The target is a DUF6974 domain-containing protein from Alphaproteobacteria, possibly a single domain of a longer chain. The site is a largely acidic surface where a helix runs through a loop into a strand, and the binder is a nanobody. All structures and binding outcomes here come from computation, and none has been measured.

Target sequence: MLVNFTSGVFRSEKEMELYQFRWSQVRDKYLPLLREQGLVRYAGMKIWNKHGKTQMGWLFEYSDPEAYKRCQSIFKEIEADMGDLELQLTAYRGVVIEDYDWKS

Starting nanobody: QVQLQESGGGLVQAGSSLRLACAATGSTVNIIFTGWYRQAPGKQRGMVAIIFSDGSTKYADSVKGRFTISRDNAKNTVYLQMNSLKPEDTATYYCHARQMIYHGDDSTLLSYWGQGTQVTVSS

This is the structural model for those sequences.
Amino acid sequence: MLVNFTSGVFRSEKEMELYQFRWSQVRDKYLPLLREQGLVRYAGMKIWNKHGKTQMGWLFEYSDPEAYKRCQSIFKEIEADMGDLELQLTAYRGVVIEDYDWKS
Amino acid sequence: QVQLQESGGGLVQAGSSLRLACAATGSTVNIIFTGWYRQAPGKQRGMVAIIFSDGSTKYADSVKGRFTISRDNAKNTVYLQMNSLKPEDTATYYCHARQMIYHGDDSTLLSYWGQGTQVTVSS
């Protein structure tokens, strides 16, 4: 399993909120497509502990590295639908070496 | 640092054709896509056609079969050929480009808009 965590830094709270709103308008189209290509889990978050930054994070869990590759064309389509908001992206990608899930 | 300049708009009769051009200047590396958007008075700006860096395209349903987006890489220019124009195509047409700038493993997504060109289709 491969995990990607991406953070995005926005120019303002309003732009961050608009980005999340636009995602909420299209996610029902794209999440099933991503799942079909091997996205296992998605979690979006507002990052609160970075002073002076307006920041979101997105956690993506993929069944394998090939699933990650297959999803990239879908993310290209998502960016075309998300429009024109500017942000700085930082991504971390890793292969899972320990995995515990105690939620029932 | 990308500048976009539209041209080719005008007043035409229904059924006519127009060709819009969007010339890009400046630092044009890593453009993810370039596209045409339009806005009529009292409406939100909407996508018309997009051409991605790999040459694939996307169209709004209302223009499929009538409009064709294309790119001339030698001129850094994207064209919108608009055939069989209808009064409902009347709008200001904007060129939009989306750029990914890499800083090692980090990146920045940027957007650029032209000033717009008016297309008016009379019945």

Numbering is sequential along each chain and follows no antibody scheme. At the start, the nanobody's CDR1 and CDR2 face the target helix around K76 and A80. CDR3 reaches the target's E79, crosses its loop at D84 and pairs with the backbone of its strand at L87 and L89. Each trial mutates the reference, the best design so far. Mutated residues always belong to the nanobody, and the partners named for them belong to the target.

Trial 1 makes T108D and L109I in CDR3. T108 rests against the target's Q88, while L109 pairs with the backbone of L87 and lies against L87 and L89. The variant underperforms in silico, with no reliable pose. Isoleucine's branch near the backbone may fit poorly, or aspartate may be unwelcome on an acidic surface.

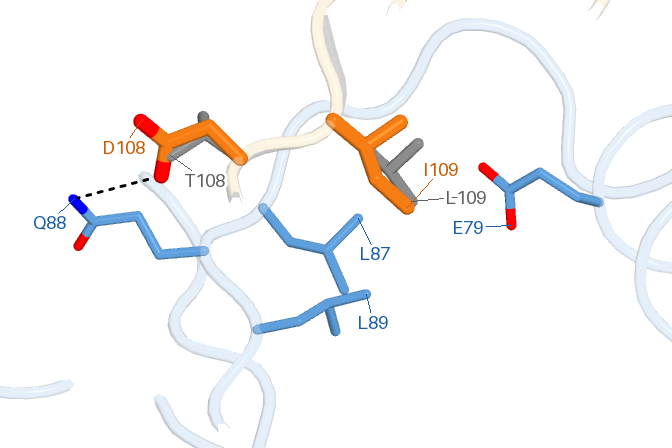
L109I and T108D beside target L87, Q88 and L89, with old side chains gray, new ones orange and target residues blue. The close-ups each come from a single predicted structure, whose polar contacts are dashed; the text goes by what most predictions agree on, which may be fewer bonds.

Trial 2 makes K58R in CDR2 and R98K in CDR3. K58 forms a salt bridge with the target's D81 but sits near the like charge of K29. R98 pairs with E79, touches D84 and hydrogen-bonds to the L85 backbone. Computed binding goes up, and both mutations enter the reference. R58 keeps D81, adds a salt bridge to E77, and hydrogen-bonds to Y30 and the E77 backbone. K98 keeps its salt bridge and bonds to the backbones of E79, G83 and L85. Arginine's broad tip probably suits scattered partners, and lysine's compact tip a cluster of carbonyls, though either mutation could carry the gain.

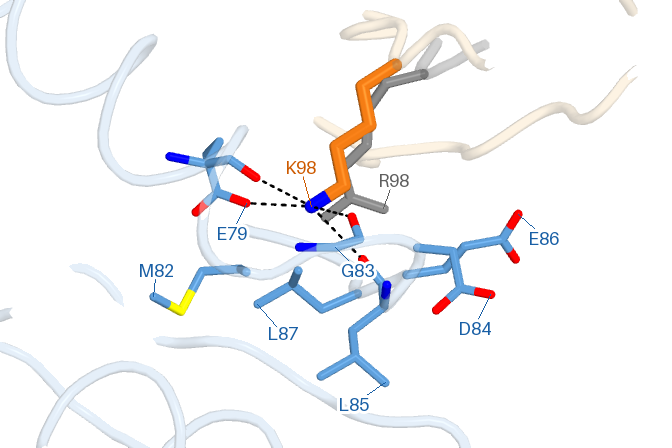
R98K beside target E79, G83, D84 and L85.

Trial 3 combines F52M, D106T and S111D. F52 of CDR2 lies on the target helix at K76, E77 and A80. In CDR3, D106 hydrogen-bonds to T90, and S111 touches D84 and E86, bonding to E86 through its backbone. The calculation strongly disfavors the set and cannot place it with confidence. An aspartate between two target acids is a plausible cause, as is the missing aromatic ring.

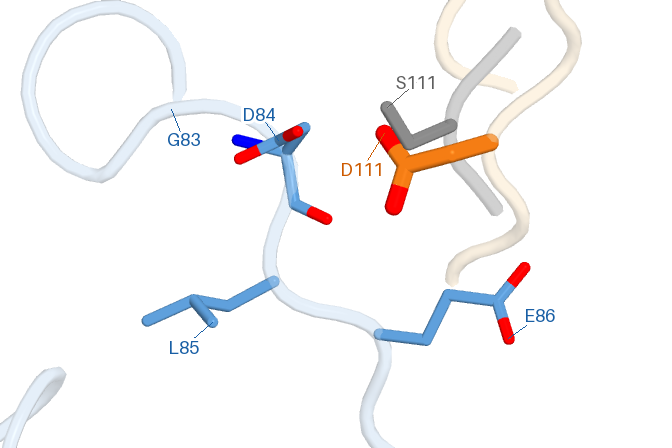
S111D beside target D84, L85 and E86.

Trial 4 makes D54F, L109A and S111N. D54 of CDR2 only grazes the target's S73, L109 covers E79, L87 and L89, and S111 sits by D84 and E86. The combination is predicted to be deleterious. F54 spreads over S73, K76 and E77, and N111 bonds to the D84 and L85 backbones. A109 keeps the strand pairing but loses leucine's side-chain contacts, and the nanobody's H96, K98 and M100 also lose contacts. The additions apparently do not repay the looser CDR3 packing.

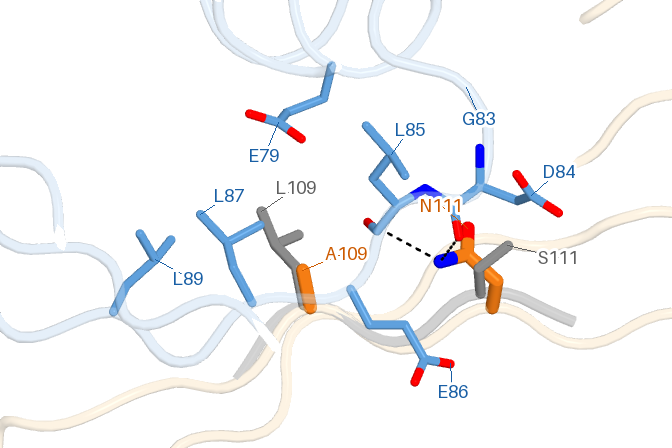
S111N and L109A beside target D84, L85, E86, L87 and L89.

Trial 5 makes F33V in CDR1, along with K98E and L109M. F33 lies against the target's E79 and A80, K98 binds E79 and the loop backbone, and L109 covers the strand. Computed binding drops sharply, and no dependable pose emerges. Charge reversal is the leading suspect, since glutamate would face an acid and carbonyls to which it cannot donate hydrogen bonds.

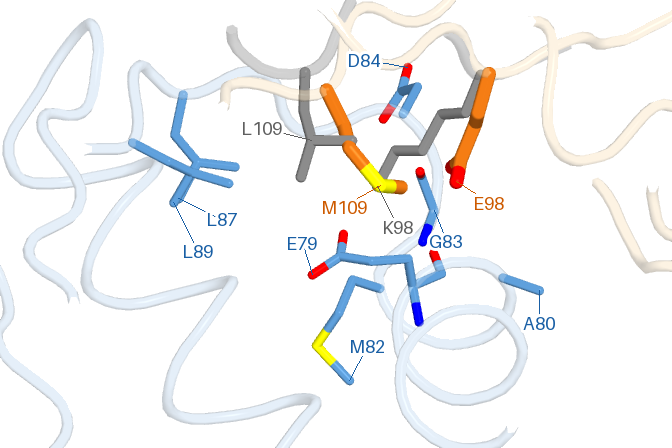
K98E and L109M laid onto the reference pose, near target E79, G83, L87 and L89.

Trial 6 pairs F33R with L109Y. F33 contacts the target's E79 and A80, and L109 contacts E79, L87 and L89. This variant underperforms badly in silico, and its placement is uncertain. Arginine may be a poor cover for the nonpolar A80, and tyrosine may be too bulky for leucine's place.

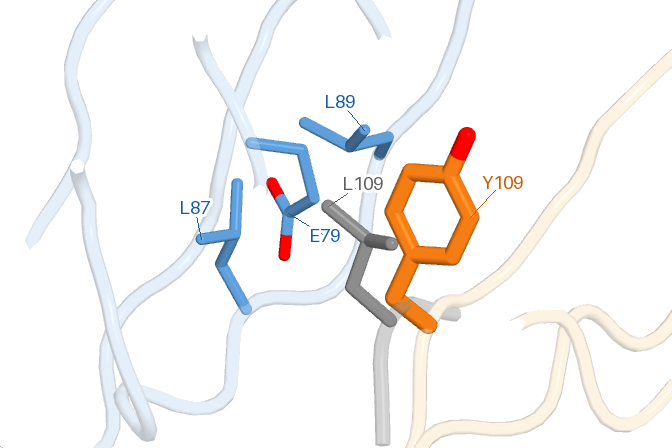
L109Y beside target E79, L87 and L89.

Trial 7 makes K98A, D106Q and S111Q, replacing the partners of the target's E79, T90 and D84, respectively. The set is predicted to be strongly deleterious and yields no trustworthy complex. Alanine can supply neither lysine's salt bridge nor its side-chain hydrogen bonds, a likely cost, though the longer glutamines may contribute.

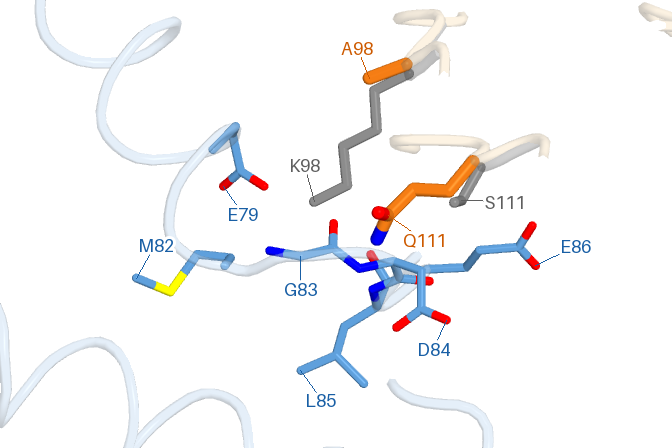
K98A and S111Q laid onto the reference pose, near target E79, G83, D84, L85 and E86.

Trial 8 makes K98R and S107Y. K98 bonds to the target's E79, G83 and L85, and S107 pairs backbone to backbone with L89. The pair is disfavored by the calculation. Y107 keeps the pairing and leans on L89, while the nanobody's M100 loses its contact there. R98 retains the salt bridge and the L85 bond but drops the bonds to the E79 and G83 backbones. Lysine may fit better, or tyrosine may crowd its neighbors.

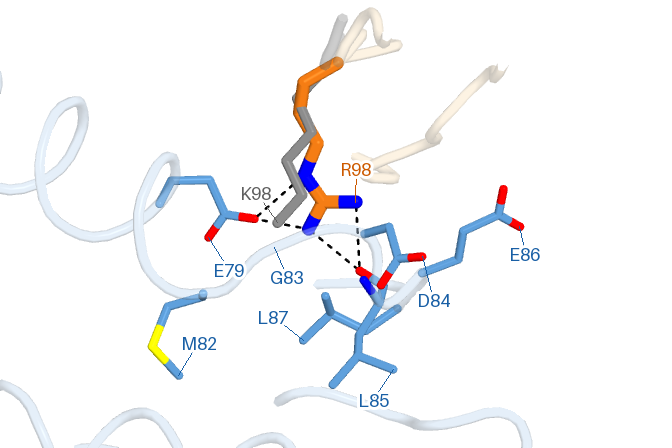
K98R beside target E79, G83 and L85.

Trial 9 makes F52L, T108V and L110F. F52 covers the target's K76, E77 and A80, T108 meets Q88, and L110 just brushes E86. Computed binding falls steeply, leaving no credible pose. As in trial 3, position 52 has lost its ring, which suggests that the helix prefers a flat partner, but neither trial isolates that change.

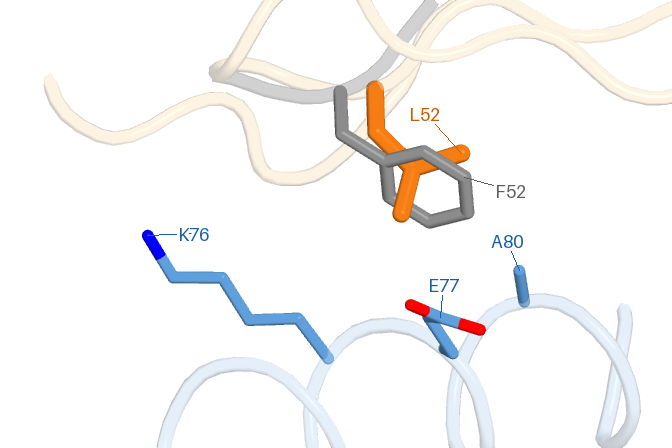
F52L beside target K76, E77 and A80.

Trial 10 makes F33Y and M100Q. F33 rests on the target's E79 and A80, and M100 of CDR3 on L89. The variant outperforms the reference in silico and replaces it. Y33 stays on A80 and gains a hydrogen bond to the G83 backbone, while Q100 only skims L89. The added hydroxyl is a plausible source of the gain, although glutamine's share is unknown.

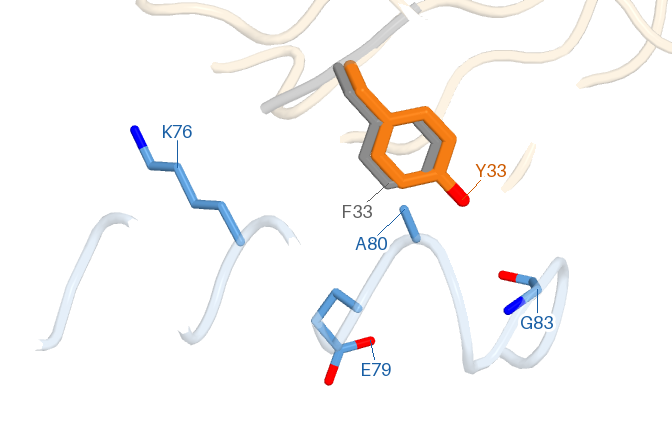
F33Y beside target E79, A80 and G83.

Trial 11 makes Y33K, S53K and S111L. Y33 contacts the target's A80 and G83, S53 of CDR2 hydrogen-bonds to K76, and S111 touches D84 and E86. The calculation disfavors this set by a wide margin. K33 forms a salt bridge with D84 and L111 lies along D84, L85 and E86, but K53 finds no lasting partner. Both position 33 and the nanobody's F52 lose contact with A80. A new salt bridge seems a poor trade for aromatic cover of the helix.

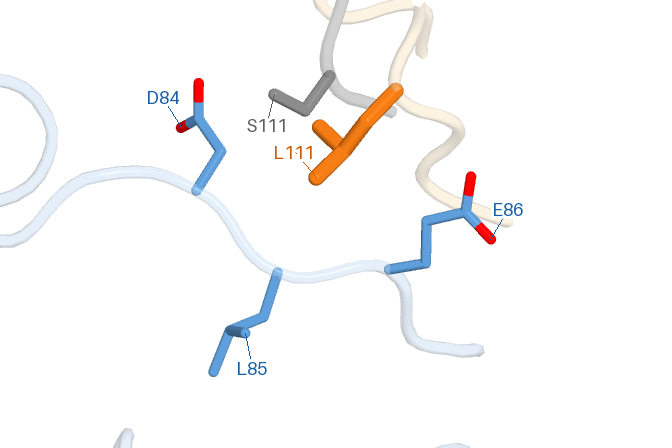
S111L beside target D84, L85 and E86.

Trial 12 makes S107R and S111G. S107 pairs with the target's L89 backbone, and S111 sits against D84 and E86. The predicted effect is severely deleterious, with no well-defined pose. Glycine may loosen this stretch of CDR3, or arginine may crowd the strand.

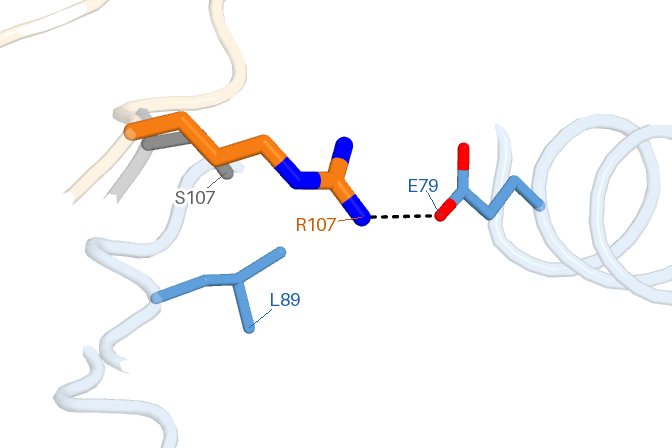
S107R beside target E79 and L89.

Trial 13 makes V29S and N30G in CDR1, together with F52W. Neither CDR1 residue has a steady partner, while F52 lies on the target's K76, E77 and A80. The calculation favors the variant, and all three mutations are carried forward. S29 and G30 still make no steady contact, and W52 covers the same helix residues with a larger ring. The target's K76 trades the nanobody's I32 and S53 for a salt bridge with D54 and a hydrogen bond with S56. Broader packing may explain the gain, but an indirect effect of CDR1 remains possible.

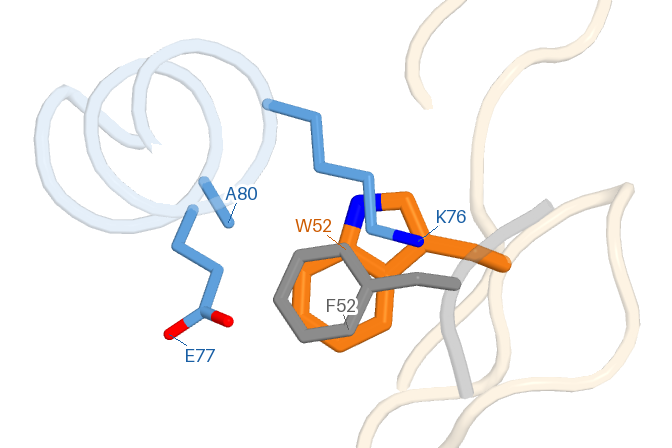
F52W beside target K76, E77 and A80.

Trial 14 makes L109G and L110I. L109 lies against the target's L87 and L89, and L110 against E86. Computed binding goes far down, and the binder has no convincing placement. Glycine removes the nonpolar side chain and makes the backbone more flexible, probably undermining the strand pairing, though I110 may share the cost.

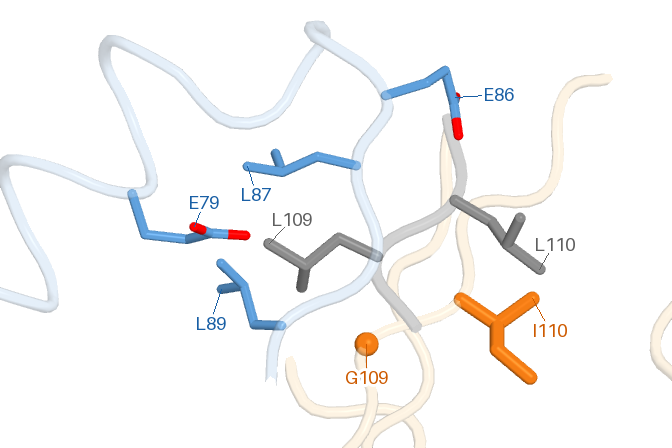
L109G and L110I beside target E86, L87 and L89.

Trial 15 makes Y33W and S56L. In the current reference, Y33 contacts only the target's A80, and S56 of CDR2 hydrogen-bonds to K76. The pair is predicted to be about neutral and is not kept. W33 holds A80 and bonds to E79, while L56 hardly reaches K76 and the nanobody's W113 loses its hydrogen bond to D84. Gains and losses may cancel, and position 33 appears to tolerate a larger ring.

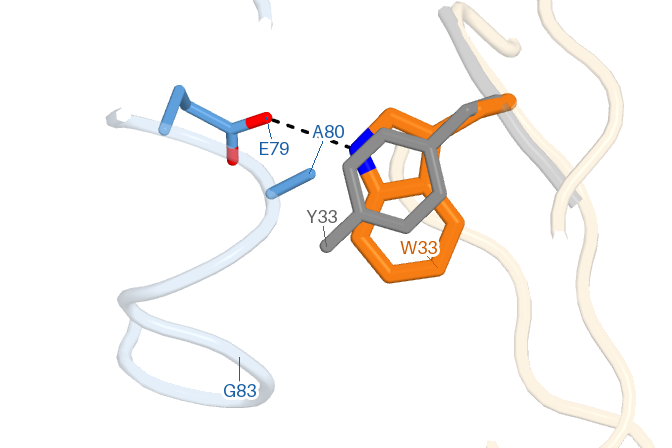
Y33W beside target E79, A80 and G83.

Trial 16 makes D54L and L109F. D54 now forms a salt bridge with the target's K76, and L109 covers L87 and L89. The variant greatly underperforms in silico. F109 keeps the strand contacts and adds E79, but L54 has no stable partner, the nanobody's S56 releases K76, and R58 loses E77. The weakened polar network of CDR2 is a likely cause, whichever mutation disturbs it.

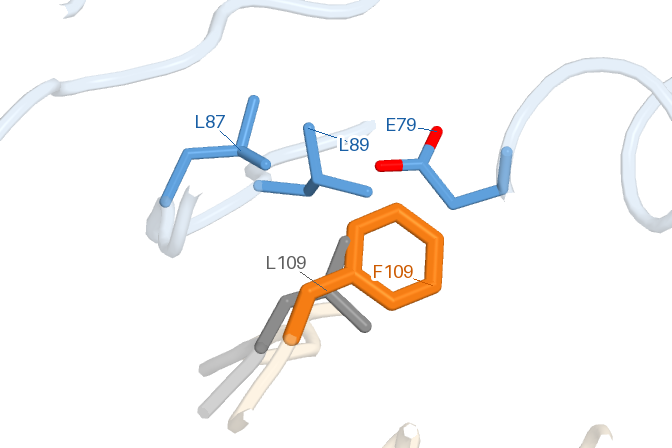
L109F beside target E79, L87 and L89.

Trial 17 makes W52F, K98R and Q100R. W52 covers the target's K76, E77 and A80, K98 binds E79 and the G83 and L85 backbones, and Q100 skims L89. Computed binding goes down. Each new residue keeps its predecessor's partners, so the contacts do not explain the decline.

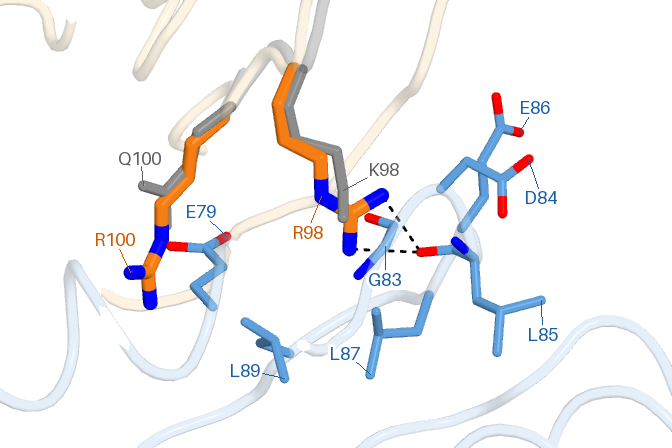
K98R and Q100R beside target E79, G83, L85 and L89.

The best design overall is the reference from trial 13, carrying V29S, N30G, F33Y, F52W, K58R, R98K and M100Q. Its modelled interface is confident, and it far outperforms the starting nanobody in silico.

Final nanobody: QVQLQESGGGLVQAGSSLRLACAATGSTSGIIYTGWYRQAPGKQRGMVAIIWSDGSTRYADSVKGRFTISRDNAKNTVYLQMNSLKPEDTATYYCHAKQQIYHGDDSTLLSYWGQGTQVTVSS

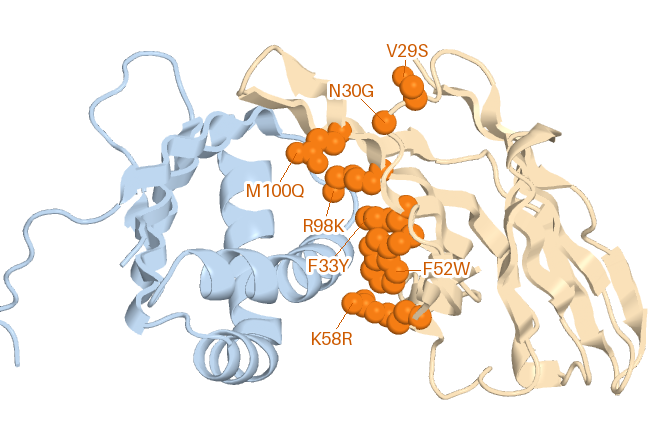
The whole final complex, with the target pale blue, the nanobody pale orange and side chains that differ from the start as orange spheres.

Every trial changes several residues, so single-position preferences remain inferences. On the target helix, the predictions favor aromatic cover around A80, with tyrosine or perhaps tryptophan at nanobody position 33 and tryptophan at 52. They also favor charges with specific partners: the nanobody's D54 by the target's K76, R58 by E77 and D81, and K98 by E79 and the loop carbonyls.

Along the target's strand and loop, the predictions favor leaving CDR3 positions 106 to 111 as they are. The nanobody's S107 and L109 supply backbone pairing, L109 adds a medium-sized nonpolar side chain, and D106 bonds to the target's T90. The small, polar S111 joins H96 and framework W113 around the target's D84. The calculation disfavors every tested variant that removes the ring at 33 or 52, removes the positive charge at 98, or replaces L109 or S111, even when new contacts appear.